# Fitting a helical minibinder to a Brevibacterium DUF2510 protein

A binder at this site has to cover a largely nonpolar helical surface while accommodating charged and polar groups at its edges. Burying leucines and alanines is generally favorable, but burying a charge or hydroxyl without a partner has a cost. The target is a DUF2510 domain-containing protein from Brevibacterium, possibly just one domain of it. All structures and outcomes here are computed predictions, untested by experiment.

Target sequence: MDFSHHDDQALEALRSEVVAEQNRRWTLAQAGATLDSLTRSVLTANGVTEGDEWVRPADATTSYPKGWRVTLDGKTWTSTRSGNTLKPGGAGWTEEKP

Starting binder: MAKKKKSDLEQAIEMIESFLKALKKKLKASKKAKKSSKKKGSSLFNKIMRTAIKEARPQLRELLKLLK

The predicted pose of the binder on its target:
Amino acid sequence: MDFSHHDDQALEALRSEVVAEQNRRWTLAQAGATLDSLTRSVLTANGVTEGDEWVRPADATTSYPKGWRVTLDGKTWTSTRSGNTLKPGGAGWTEEKP
Amino acid sequence: MAKKKKSDLEQAIEMIESFLKALKKKLKASKKAKKSSKKKGSSLFNKIMRTAIKEARPQLRELLKLLK
């Protein structure tokens, strides 16, 4: 029994779907990483340091990158999002705990 | 109704679009406010913003290709 043509079509379709999903994941990861790198550069150019008190971003250029640490209300918070404009205490931030 | 649920792709697009828009606005304002002043100190900040625009724009294009 020889299904070589149908097997080739099925394999190509699966391969194409895997490649498309890998490209989607890569593109999203690269966009997040690029935004994080760029927002770190802008924050640093503005004299902002990790651990500084949270300041509400006036616009997206002063948003916080993923992994950035701020203090607010005597607590330390770590950003869980790229382009983070949310106030610590809820979504987008994780309180640092031992 | 399609307005409340945003995919991770749509969120990424909005973040980069907002970032680009804000950068362009700041760069334009900086050039207008500083065109007659000394360029050395403020030109570093402008260079950082131009570089950020150059790097962010291709990422936006790649994301938009995924949106279809």

The 68-residue binder meets the target with two helices. Each candidate is built on the working design, the best so far, and takes its place only by scoring above it.

## The helical face and the neighboring loop

The first candidate is F19Y/Q59F. On binder helix 1, F19 packs against the target's L35, L38, T39, A60 and T61. On helix 2, Q59 lies against the target's Q30, A31 and T34 and hydrogen bonds to the A31 backbone. The candidate scores far below the start, with no reliable bound arrangement. A buried hydroxyl or a ring replacing a hydrogen-bonding amide could be responsible.

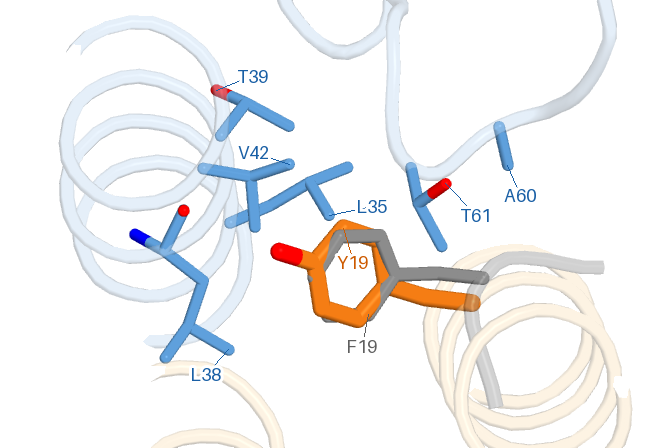
F19Y beside target L35, L38, T39, A60 and T61, with the old side chain gray, the new one orange and target residues blue. Throughout, dashed lines are the polar contacts of just the one model drawn; the text goes by what most predictions agree on, which may be fewer bonds.

Next comes K26R/E55K. The binder's K26 forms a salt bridge with the target's loop residue D59, and E55 rests on target L38. The modelled interface improves, making this the working design. R26 keeps the bridge and also packs and hydrogen bonds with target T61, while K55 stays on L38. Arginine's broad guanidinium group plausibly serves both loop residues, though either replacement could contribute.

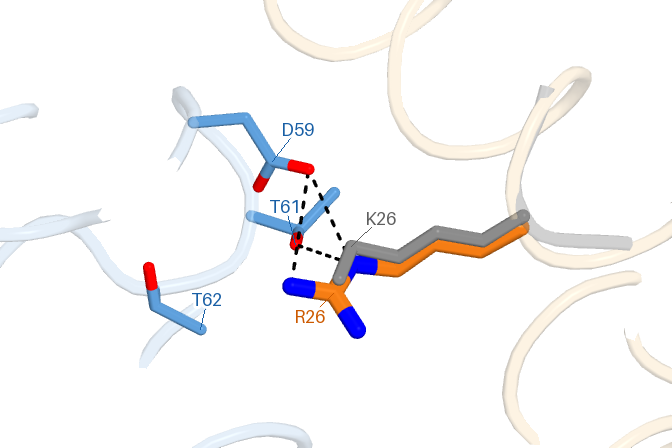
K26R with target D59, T61 and T62.

In L9F/F45M, both original side chains make only glancing contact, L9 with target L28 and F45 with target N46. The pair is predicted to be neutral. F9 reaches the target's R24 and L28, and M45 its A45, but binder L63 loses L28, so gains and losses may cancel.

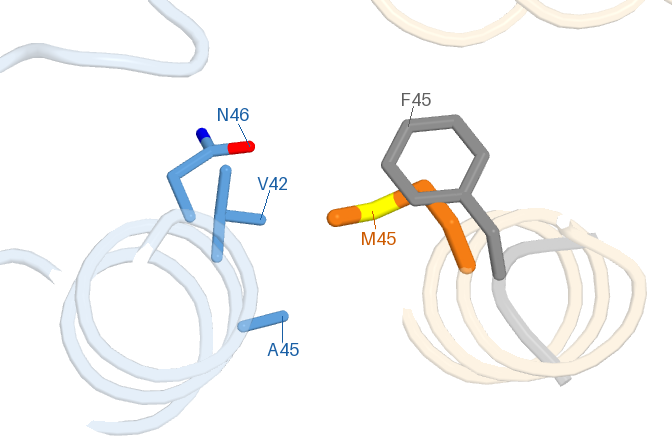
F45M with target V42, A45 and N46.

M15A/E62R changes a methionine that packs on target L35 and a glutamate that grazes target T27. This candidate scores above the working design and succeeds it. A15 and R62 only brush those same partners, while binder D8 regains a salt bridge with target R24 that was present at the start. Less bulk might let the helices settle, but the local contacts do not explain the gain.

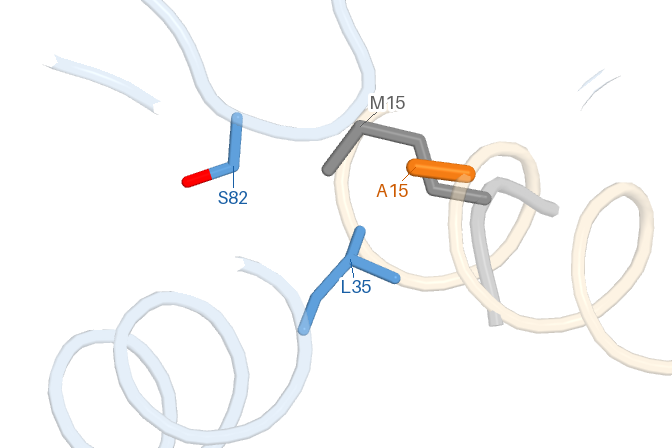
M15A with target L35 and S82.

## Around the target's R24 and A31

D8W replaces the binder aspartate paired with target R24. It is predicted to be strongly deleterious, and the model finds no convincing pose. Lost charge pairing, the bulk of the indole, or both may be to blame.

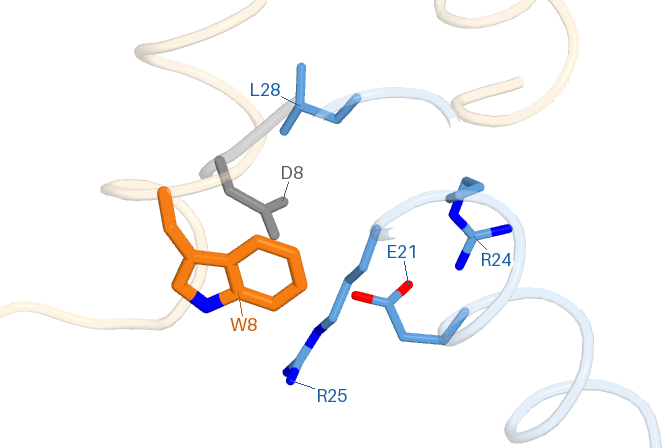
D8W with target E21, R24, R25 and L28.

I48T/L66Q alters helix 2, where I48 skims the target's A45 and L66 packs on its R24 and T27. The modelled interface deteriorates sharply. T48 sits on A45 and Q66 retains only T27. Despite some new packing elsewhere, the binder loses the D8 salt bridge, the Q59 hydrogen bond and A52's contact with target L38. Making both positions polar seems to shift the binder.

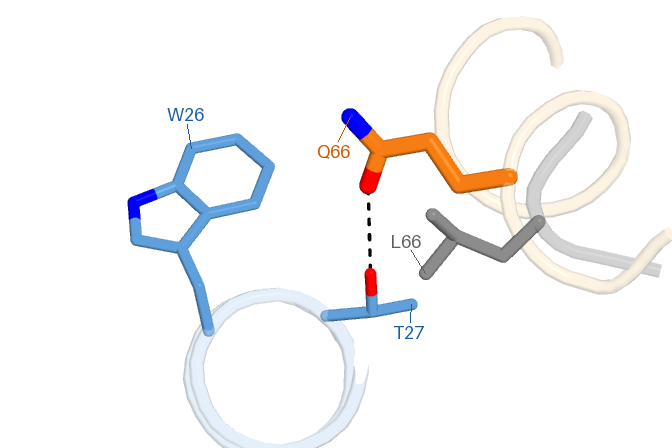
L66Q with target W26 and T27, the old binder laid onto the new pose.

In I16Y/R26K, the outgoing isoleucine touches target A31 and the arginine engages target D59 and T61. The score is essentially unchanged. Y16 packs on A31 and L35 of the target and hydrogen bonds to their backbone, but K26 keeps only D59, and binder L9 and L63 leave target L28. Tyrosine's gains may offset these losses.

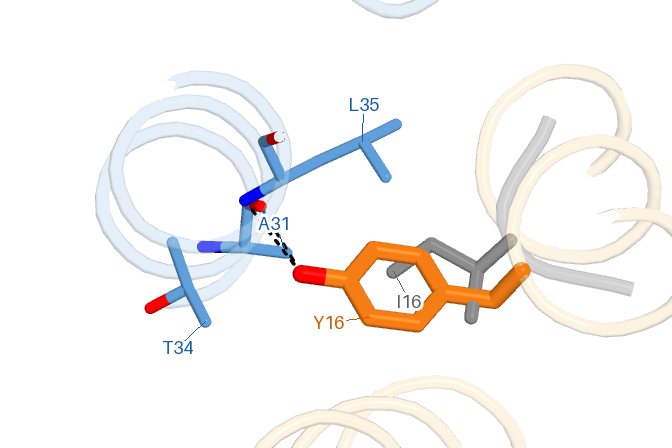
I16Y with target A31, T34 and L35.

## The rim at the target's A45 and T61

F45M now appears alone, replacing a ring that at this stage packs on the target's A45 and N46. The result is a better predicted binder and becomes the working design. M45 touches just A45, so added contact is not the explanation; a flexible chain may fit this rim more easily. The earlier neutral result included L9F and a different background.

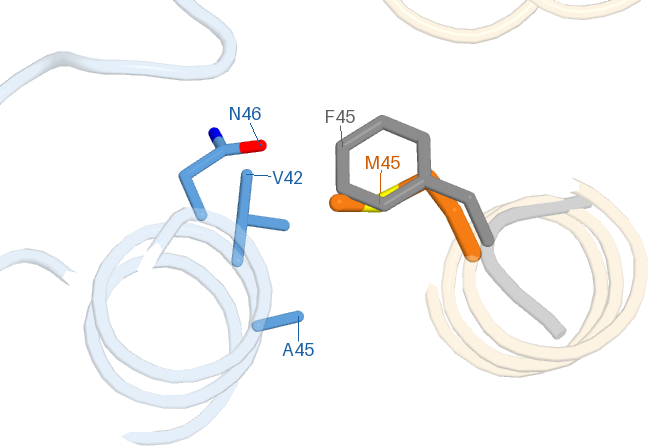
F45M with target V42, A45 and N46.

S18D/L23A changes a serine that grazes target A60 and a leucine packed on target T61. It scores level with the working design. D18 and A23 barely reach those partners, but binder M49 picks up T61 and joins M45 on target V42, perhaps compensating for the missing leucine.

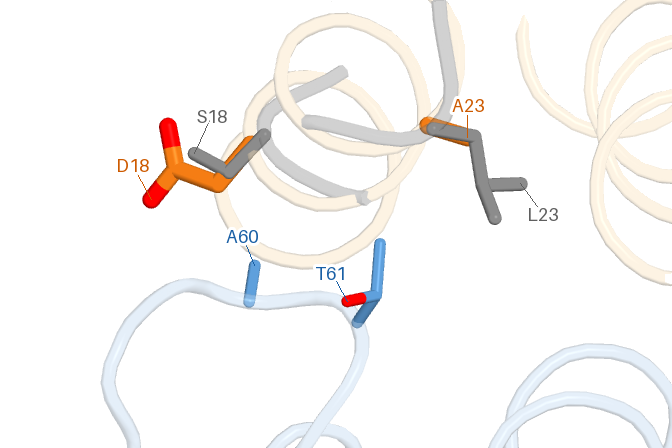
L23A and S18D with target A60 and T61.

## The stretch from the target's L28 to L38

L9F/Q59M replaces a leucine on target L28 and the glutamine bonded to the backbone of target A31. The pair is expected to hurt. F9 adds target R24, but binder L63 again loses L28. M59 keeps the target's Q30 and A31 while giving up T34 and the hydrogen bond. These losses may add up, and neither replacement is isolated.

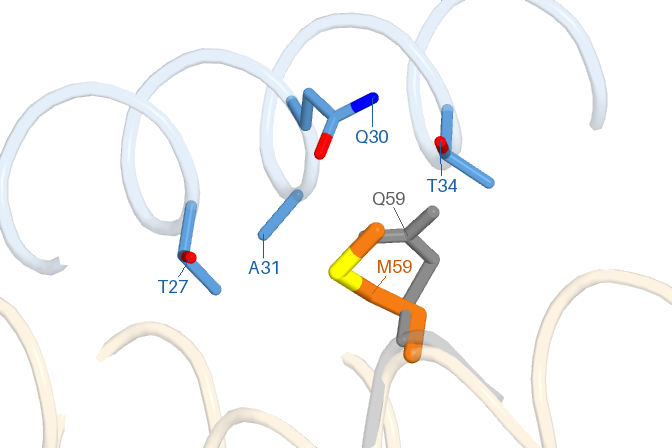
Q59M with target T27, Q30, A31 and T34.

With L23I/L63F, the leucines in question rest on target T61 and on target L28 and A31, respectively. This is a much poorer predicted binder, lacking any dependable pose. Isoleucine's branching or phenylalanine's bulk could disturb the fit, even though both are nonpolar.

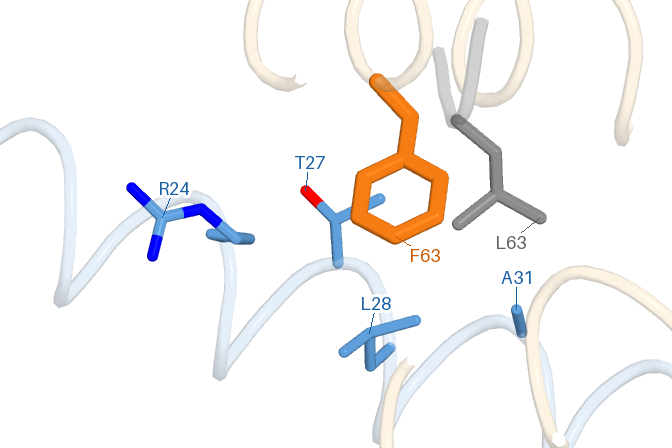
L63F with target R24, T27, L28 and A31.

F19V/A52V shrinks the ring spanning the target's helix and loop and enlarges an alanine facing target L38. The candidate scores far below the working design. V19 reaches only L35 and A60 of the target. V52 stays on L38, but binder K55 loses it, and other contacts rearrange. Valine probably underfills the ring's space, though crowding at position 52 may also matter.

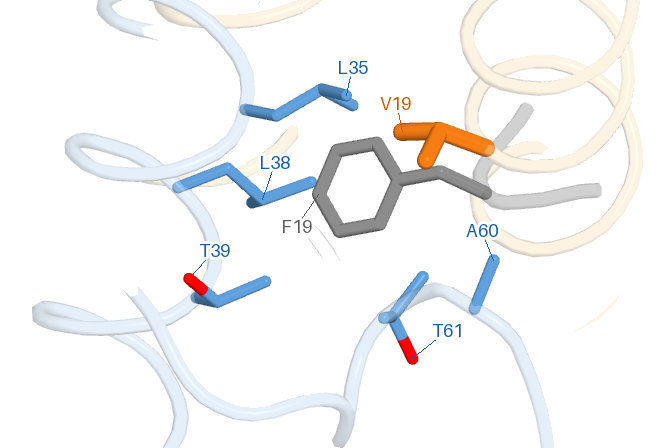
F19V with target L35, L38, T39, A60 and T61.

## The charged edge and the adjoining helical surface

K5R changes a binder lysine with no lasting target contact. It is predicted to be neutral. R5 forms a salt bridge with target E21 but also lies against the positive R24, so attraction and repulsion may balance.

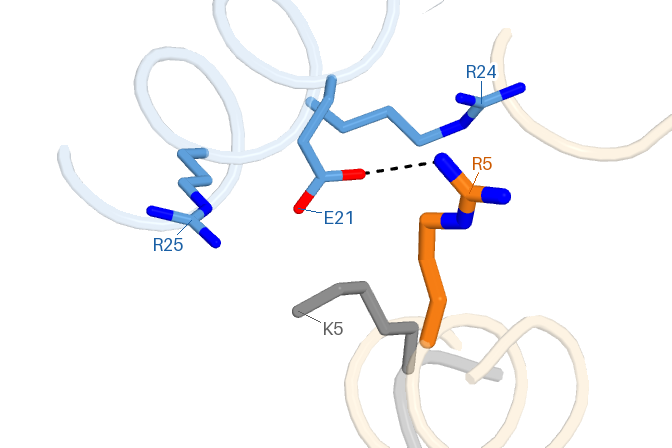
K5R with target E21, R24 and R25.

L63N puts an amide in place of the leucine covering target L28 and A31. The modelled interface deteriorates markedly. N63 only skims the target's T27, L28 and A31, binder I16 loses A31, and Q59 moves its hydrogen bond to the T27 backbone. This single replacement suggests that nonpolar packing here helps keep the binder in register.

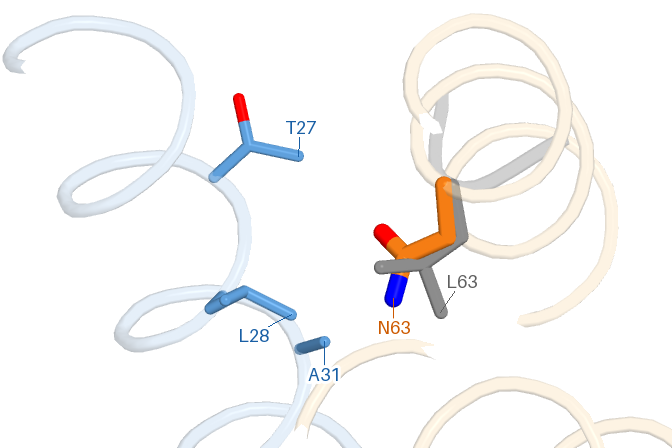
L63N with target T27, L28 and A31.

K5M removes the charge from the binder's unengaged lysine. The score hardly moves. M5 just brushes target E21 and R24, consistent with a peripheral position.

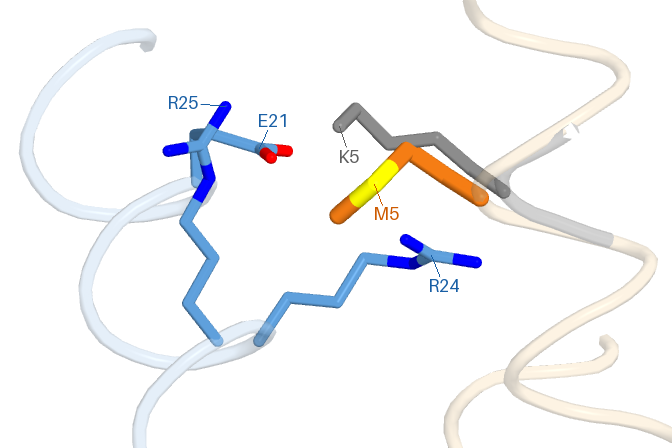
K5M with target E21, R24 and R25.

L23A/Q59M combines trimming the leucine on target T61 with replacing the glutamine on target Q30, A31 and T34. No clear change is predicted. A23 barely reaches T61, M59 lacks T34 and the hydrogen bond, and binder L63 loses target L28. However, binder M49 contacts T61 and R62 hydrogen bonds to Q30, possibly compensating. Glutamine at position 59 therefore seems replaceable in some settings.

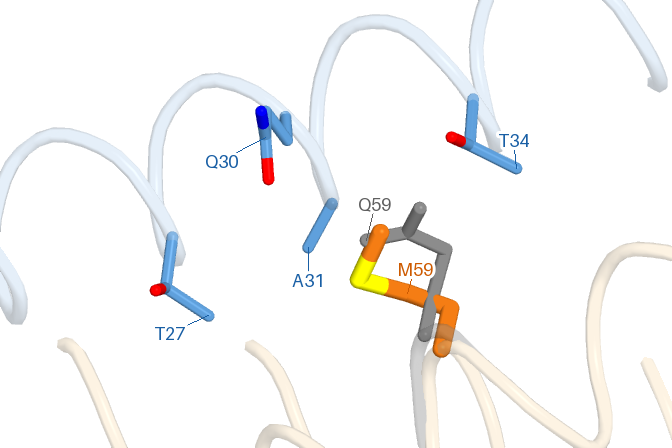
Q59M with target T27, Q30, A31 and T34.

K5Q/I16M changes the free lysine and the isoleucine on target A31. It scores about the same as the working design. Q5 finds no steady partner, and M16 extends to target L35, a contact that apparently adds little.

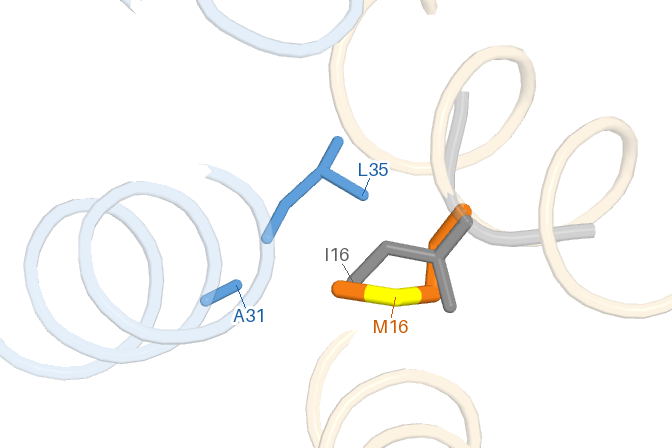
I16M with target A31 and L35.

## What the target asks of a binder

The best design carries M15A/K26R/F45M/E55K/E62R. It scores far above the start and has a confidently modelled interface.

Final binder: MAKKKKSDLEQAIEAIESFLKALKKRLKASKKAKKSSKKKGSSLMNKIMRTAIKKARPQLRRLLKLLK

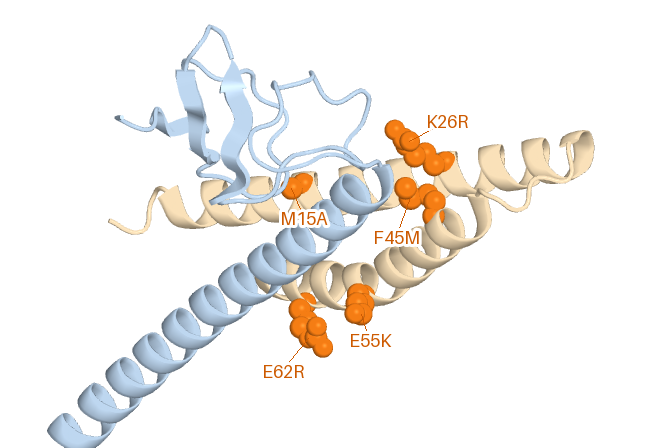
The final complex, with the target pale blue, the binder pale orange and side chains that differ from the start as orange spheres.

The predictions favor a well-fitted nonpolar center. Binder F19 spans the target's L35, L38 and T39 and its loop at A60 and T61, while L63 covers target L28 and A31. Binder L9, I16, A52 and L66 extend this packing along the target's helix. The evidence for leucine at 63 is the most direct, since positions 19, 52 and 66 change only in pairs.

Around that center, the predictions favor arginine at binder position 26 for the target's D59 and T61, glutamine at 59 for the backbone of target A31, and flexible methionine at 45. A15, K55 and R62 belong to favorable pairs, with their individual contributions unknown. Position 5 tolerates varied side chains, and position 16 appears accommodating.

The changes to avoid are asparagine at binder position 63 and tryptophan at 8, although D8's salt bridge is not a steady feature and is absent from the final model. Paired results also argue for caution in altering F19, enlarging A52 or L63, or making I48 and L66 polar. Extra contacts alone do not reliably improve predicted binding, particularly when existing ones are lost in exchange.